Interviewer: A lone tryptophan sits on a helix in the binding site of our target, the ribosomal processing cysteine protease Prp from Bacilli.

The target sequence is: MIQVTVFQSDNQVTAFKLTGHAESGPYGYDLVCAGVSAVTFGAVNAIMKLCETDLDIDQGADGGYLAVKLPTNISSEKLEKIQWLVKGMIVSLETIEESYGEHIELKFS

The starting minibinder, 64 residues long, is: MSKLSKEELKELVKVELEGAKKVAKEILEEAKKNGEPTDEDYKELLEIIELVEKANEYIFEKLS

Structure prediction before any mutation:
Amino acid sequence: MIQVTVFQSDNQVTAFKLTGHAESGPYGYDLVCAGVSAVTFGAVNAIMKLCETDLDIDQGADGGYLAVKLPTNISSEKLEKIQWLVKGMIVSLETIEESYGEHIELKFS
Amino acid sequence: MSKLSKEELKELVKVELEGAKKVAKEILEEAKKNGEPTDEDYKELLEIIELVEKANEYIFEKLS
């Protein structure tokens, strides 16, 4: 199971973390993990490109761990764009969870 | 209390979706180098991406 933890403060996302494996694919290739990775890295890449910012990314050696901290010392315009992109990522992950809920779970802290 | 126009919001969502598709394609291309995926695996990943697209189109319509 993939566990997605979304960290929030004052109704804004401050960080998110993904751990584990979906266990949905044959022979160690996991298609739910691939879809989740595509959504997640698509969002990370969009944030860095459109907001012209680097993110604090901690990625585990074996691909079963990803933690991203969002910047706190940026313009209010960039912060709003980041929040929309991250919320779009969350909607996409929730969509996958609705169809593959045995393989992924979202938790909000 | 968004300061972004509806058109700016639509562009953010569009870039994010195209980014997700690009990463999915890269994952599939890497898997093919290792003798994976099968035709069934490929169809399943496409179904996951289609679910994501449908959900984002729904939100996109609500924003417009």

How do they meet?

Designer: Every structure and outcome here is a computed prediction, with nothing measured at the bench. That tryptophan, target Trp84, touches binder Leu9 and Leu63. Two binder helices lie across a largely nonpolar, helical surface, while the binder's opening loop reaches target Glu80 and Lys81. Each trial changes the best binder so far, the template, and is compared with it.

Interviewer: Is Lys3Arg enhancing, neutral or detrimental for affinity?

Designer: Neutral, as predicted, so the template stands. This loop residue keeps its backbone hydrogen bond to target Glu80 and adds a hydrogen bond to target Ser76, while binder Leu4 reaches target Trp84. The additions bring no clear benefit.

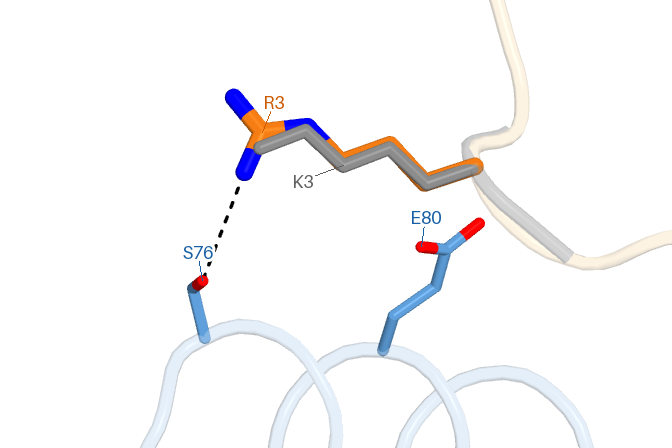
Lys3Arg is shown with the old side chain gray, the new one orange, and target Ser76 and Glu80 blue. Dashes in these pictures mark polar contacts in a single prediction; the discussion ignores those that don't recur across predictions.

Interviewer: What happens to binding with Ala20Ser and Ile59Phe together?

Designer: Predicted binding goes up, and both enter the template. In the first helix, alanine only grazes the target, whereas serine's hydroxyl bonds to the backbone of target Ala38. In the second, phenylalanine rests on target Val91, as isoleucine does. Binder Glu16 also gains target Ala46, and binder Ile48 loses target Leu31. Neither change can take the credit alone.

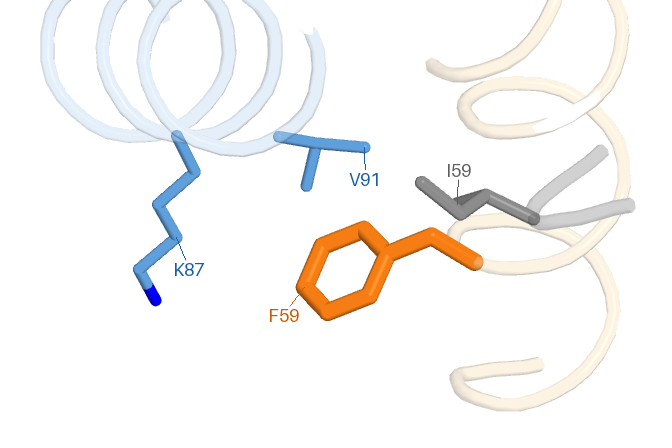
Ile59Phe is shown with target Lys87 and Val91.

Interviewer: Suppose Ile27Leu comes in. How does binding respond?

Designer: Modelled binding decreases, so isoleucine stays. Both side chains meet target Ala34 from the first helix, so the contacts leave the loss unexplained. Isoleucine's branching may simply fit better.

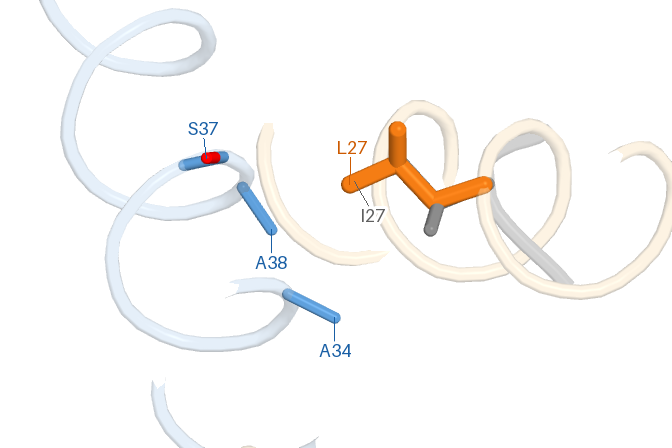
Ile27Leu appears beside target Ala34, Ser37 and Ala38.

Interviewer: If Leu51Met were made, would binding suffer?

Designer: No, it is predicted to improve, and methionine is kept. From the second helix, leucine hardly reaches target Thr95 and Ser99, while methionine settles against both. Its longer, flexible chain probably closes a gap, although binder Asp41 loses contact with target Leu31.

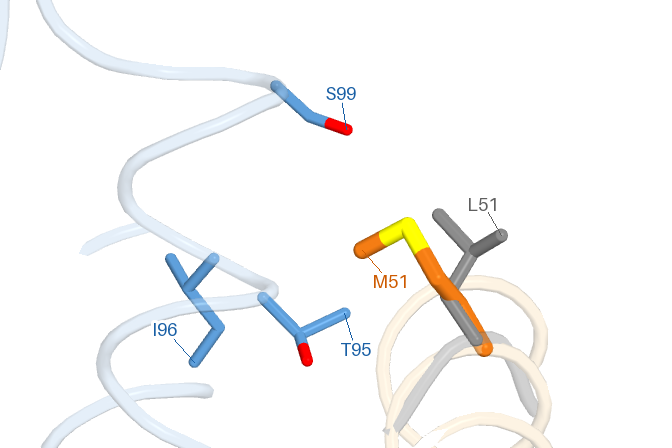
Leu51Met is drawn with target Thr95, Ile96 and Ser99.

Interviewer: How would you classify Glu16Arg?

Designer: Detrimental to predicted affinity, so glutamate remains. It lies in the first helix against target Ala43, Ala46 and Leu85. Arginine trades target Ala46 for Gly88 and a hydrogen bond to Ser92. Binder Leu12 gains target Leu85, but binder Glu8 ends up near target Glu77, another negative charge. Arginine's length or reversed charge may suit this spot poorly.

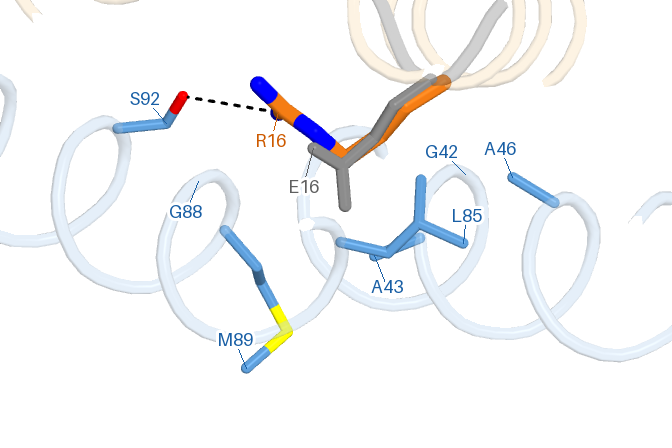
Glu16Arg appears among target Ala43, Ala46, Leu85, Gly88 and Ser92.

Interviewer: What happens in the Glu16Asp variant?

Designer: Computed binding falls sharply, and the change is dropped. Glutamate has a defined seat on target Ala43, Ala46 and Leu85, but aspartate cannot be placed reliably. Since the charge is the same, I infer that glutamate's reach matters.

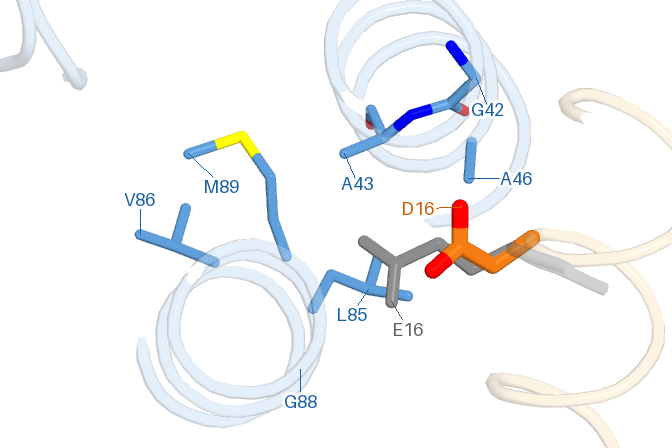
Glu16Asp is shown with target Ala43, Ala46, Leu85 and Met89.

Interviewer: Say Glu44Ile is introduced. What follows?

Designer: Predicted binding stays put, as does the template. Either residue touches target Leu31 from the second helix, and binder Asp41 regains that leucine too. Glutamate's carbon stem may already supply enough nonpolar surface.

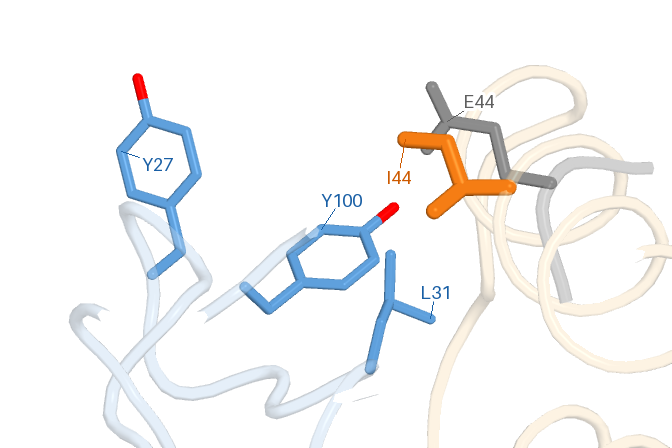
Glu44Ile is drawn with target Tyr27, Leu31 and Tyr100.

Interviewer: Would binding suffer with Ser20Pro?

Designer: Yes, severely in the prediction, so serine stays. Proline touches target Ala38 and Val39 but gives up the hydrogen bond. Binder Glu16 leaves target Ala43 and Ala46 and bonds to the backbone of target Met89, while binder Asn56 loses target Val91. Lacking a backbone amide hydrogen, proline probably distorts the first helix.

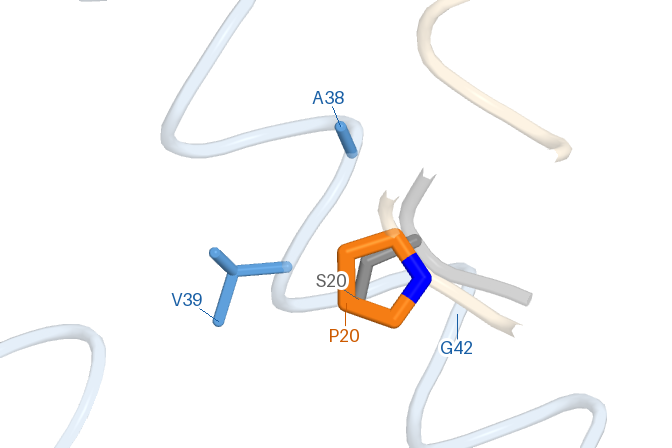
Ser20Pro appears beside target Ala38, Val39 and Gly42.

Interviewer: Is Tyr58Arg enhancing, neutral or detrimental?

Designer: Enhancing, as modelled, and it joins the template. Neither residue at this second-helix position keeps a consistent hold on the target, so the contacts offer no explanation.

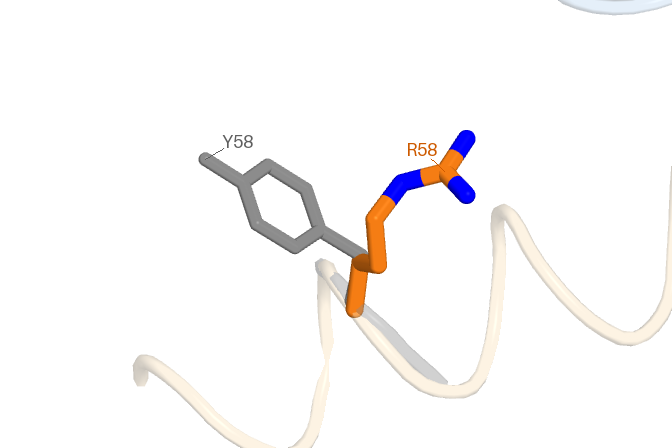
Tyr58Arg is shown with no target residue near enough to draw.

Interviewer: What becomes of binding with Leu4Met?

Designer: It is expected to stay level, so leucine remains. Methionine lies along target Glu80 and Lys81 just as leucine does, adding a backbone hydrogen bond to that glutamate. The loop seems to accept either uncharged side chain.

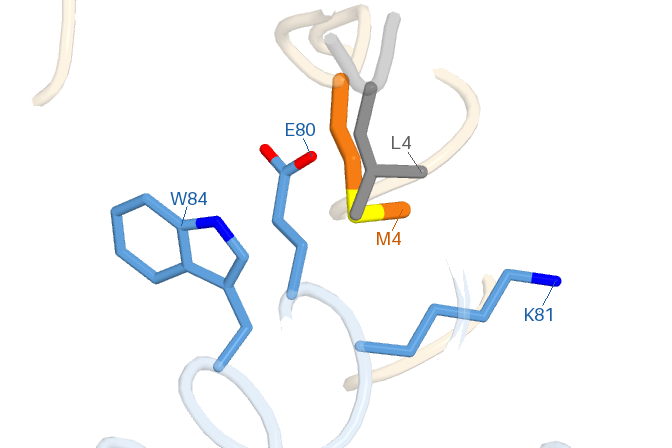
Leu4Met is drawn with target Glu80, Lys81 and Trp84.

Interviewer: Suppose the change is Asn56Trp. What happens?

Designer: Predicted binding decreases steeply, and asparagine stays. From the second helix it touches target Val91 and hydrogen-bonds to target Ser92. Tryptophan still bonds to that serine but leans on target Gly88. Binder Glu16, Val52 and Phe59 lose target Ala46, Val39 and Val91 respectively, suggesting that the large ring pries the surfaces apart.

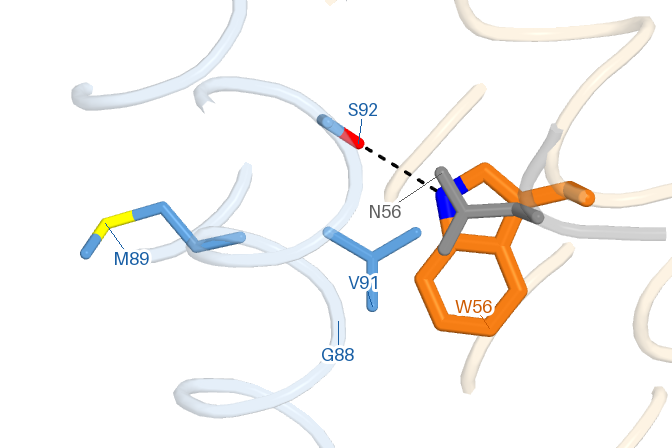
Asn56Trp appears among target Gly88, Met89, Val91 and Ser92.

Interviewer: If Leu45Gln were made, would binding suffer?

Designer: No, modelled binding holds steady, and the template is unchanged. Glutamine keeps this second-helix contact with target Ala34, adds target Leu31 and hydrogen-bonds to target Tyr29. The cost of taking its amide out of water may cancel those gains.

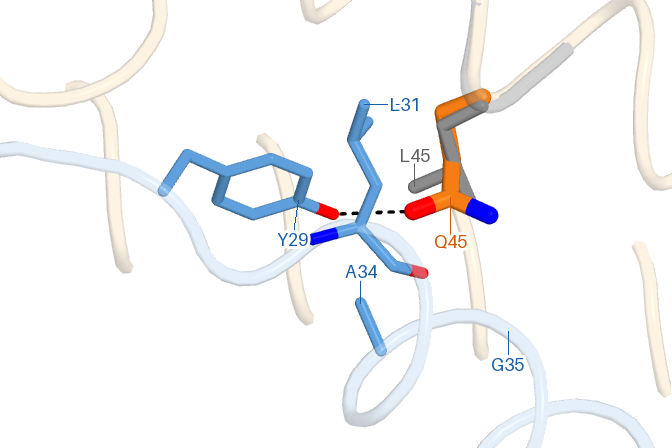
Leu45Gln is shown with target Tyr29, Leu31 and Ala34.

Interviewer: How do you class the effect of Val52Pro?

Designer: Strongly detrimental in the prediction, so valine stays. It sits midway along the second helix against target Val39, Ser92 and Ile96, and proline retains only the serine. Lost packing and a strained helix could both contribute.

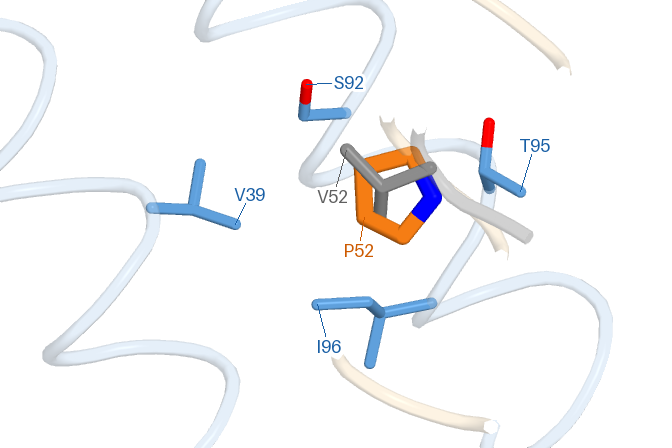
Val52Pro is drawn with target Val39, Ser92, Thr95 and Ile96.

Interviewer: What happens to binding in the Leu4Arg variant?

Designer: It is predicted to go down, so leucine is retained. Arginine keeps the loop against target Glu80 and Lys81 and forms a salt bridge with the glutamate, but also brings positive charge near the lysine. That repulsion may outweigh the attraction, a problem uncharged leucine and methionine avoid.

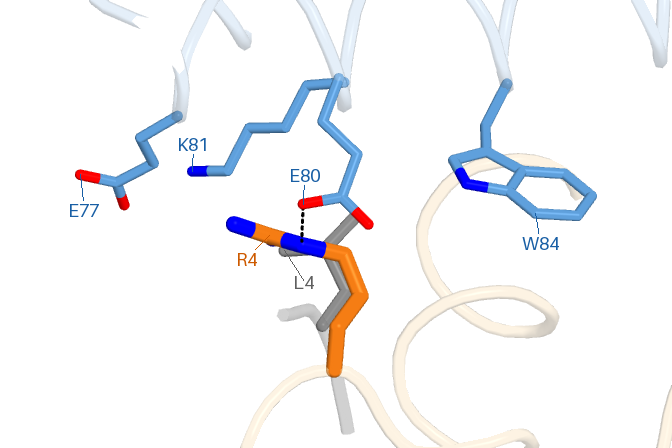
Leu4Arg appears beside target Glu77, Glu80, Lys81 and Trp84.

Interviewer: Say Ala55Met goes in. How does binding respond?

Designer: Computed binding drops a long way, and alanine stays. Both residues meet target Thr95 from the second helix, so the contacts reveal no cause. There may be room only for a small side chain.

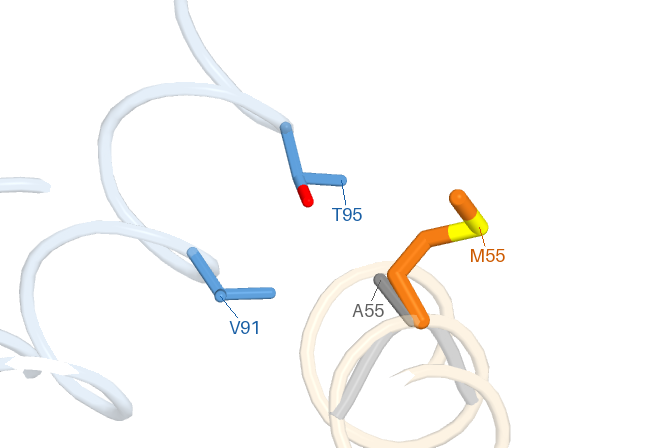
Ala55Met is shown with target Val91 and Thr95.

Interviewer: Would Asp41Leu hurt binding?

Designer: No, it is expected to hold steady, and the template stands. Early in the second helix, aspartate only brushes target Tyr29 and Leu31. Leucine makes fuller contact with the latter, but binder Glu44 loses a hydrogen bond to target Tyr100, perhaps an even trade.

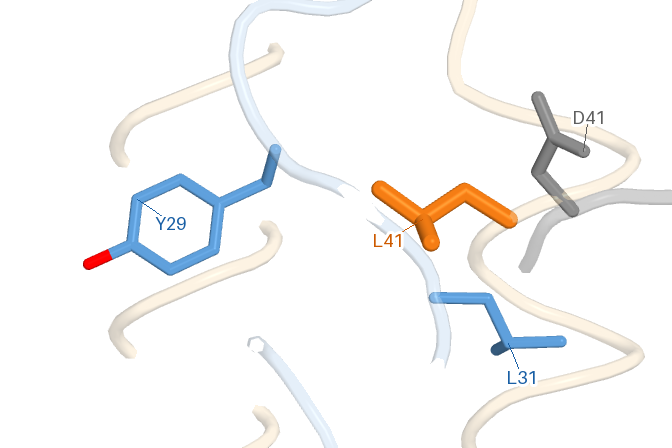
Asp41Leu is drawn with target Tyr29 and Leu31.

Interviewer: Enhancing, neutral or detrimental: which is Leu12Met?

Designer: Enhancing for predicted affinity, and it is carried forward. This first-helix residue keeps target Leu50 and Lys81 but lets go of Leu85. Binder Val52 exchanges target Val39 for Thr95, and binder Asn56 gains a hydrogen bond to the backbone of target Gly88. Flexible methionine may let the helices settle differently.

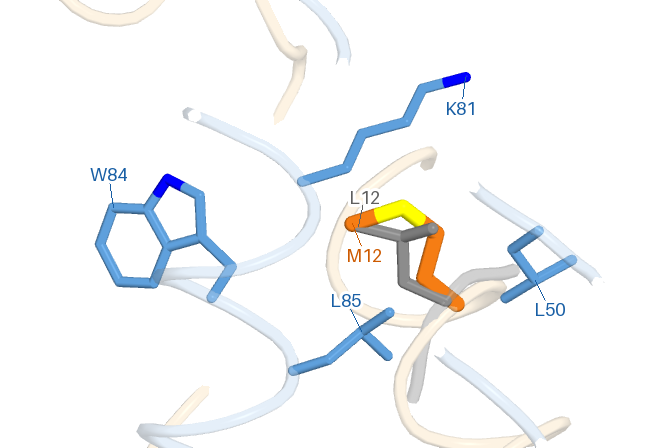
Leu12Met appears among target Leu50, Lys81, Trp84 and Leu85.

Interviewer: What does Val52Pro do to binding on this template?

Designer: Modelled binding again falls sharply, so valine remains. This time proline keeps all of valine's partners, target Ser92, Thr95 and Ile96. Binder Met51 loses target Thr95, while binder Ile48 and Ile49 gain target Leu31 and Gly35 respectively. Backbone strain fits both trials better than lost packing at this position does.

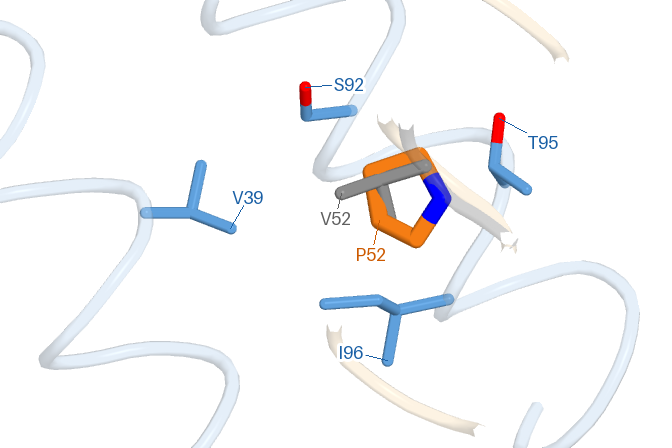
Val52Pro is shown beside target Val39, Ser92, Thr95 and Ile96.

Interviewer: Suppose Leu9Ile is introduced. What happens?

Designer: Predicted binding increases, and isoleucine is adopted. Both residues rest on target Trp84 from the first helix. Binder Phe60 gains target Lys87, while binder Asn56 loses its bond to the backbone of target Gly88. The different branching may adjust the fit, but the contacts do not settle why.

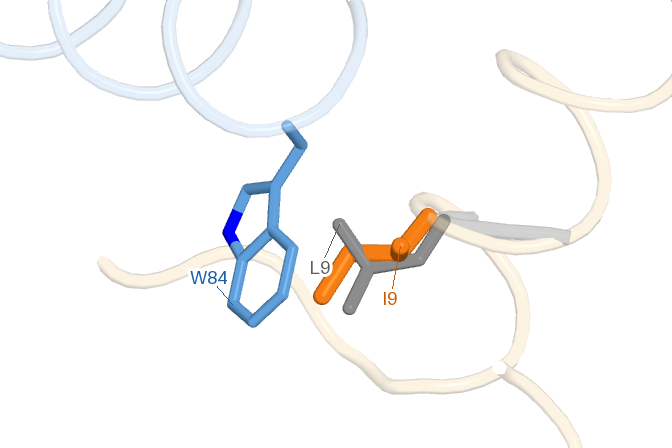
Leu9Ile is drawn with target Trp84.

Interviewer: Which design comes out best overall?

Designer: The one carrying Leu9Ile, Leu12Met, Ala20Ser, Leu51Met, Tyr58Arg and Ile59Phe. It is predicted to bind far better than the start, with a confidently modelled interface.

Its sequence is: MSKLSKEEIKEMVKVELEGSKKVAKEILEEAKKNGEPTDEDYKELLEIIEMVEKANERFFEKLS

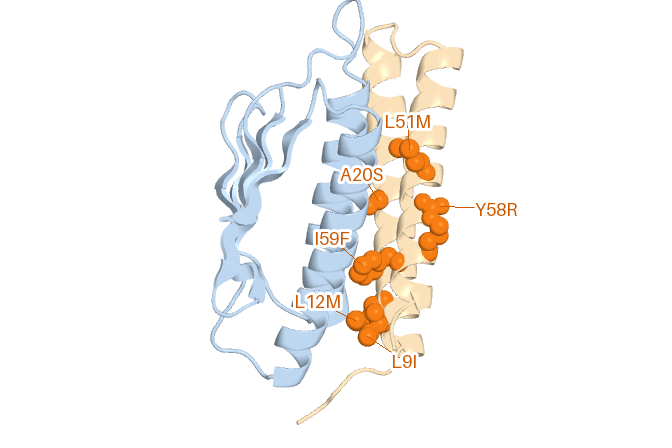
The final complex shows the target in pale blue and the binder in pale orange, with side chains that differ from the start as orange spheres.

Interviewer: So what does this target want from a binder?

Designer: The predictions favor two intact helices with closely fitted, mostly nonpolar side chains. Binder Ile9, Phe60 and Leu63 gather around target Trp84, binder Met12 and Val15 cover target Leu50, and binder Ile27 meets target Ala34. Along the second helix, binder Ile48, Met51, Val52 and Ala55 cover the target from Ser92 to Tyr100, with length preferred at binder position 51 and smallness at 55.

Among the binder's polar residues, they favor glutamate at 16 and compact asparagine at 56, which bonds to target Ser92. Serine at 20 and phenylalanine at 59 are supported as a pair, and arginine at 58 helps without a steady contact. Binder positions 3, 41, 44 and 45 tolerate the changes tried.

They disfavor proline within the helices, bulk at 55 or 56, leucine at 27, aspartate or arginine at 16, and positive charge at binder position 4 beside target Lys81. An added hydrogen bond or salt bridge does not reliably raise predicted affinity here, so the side chain that makes it should also fit its surroundings.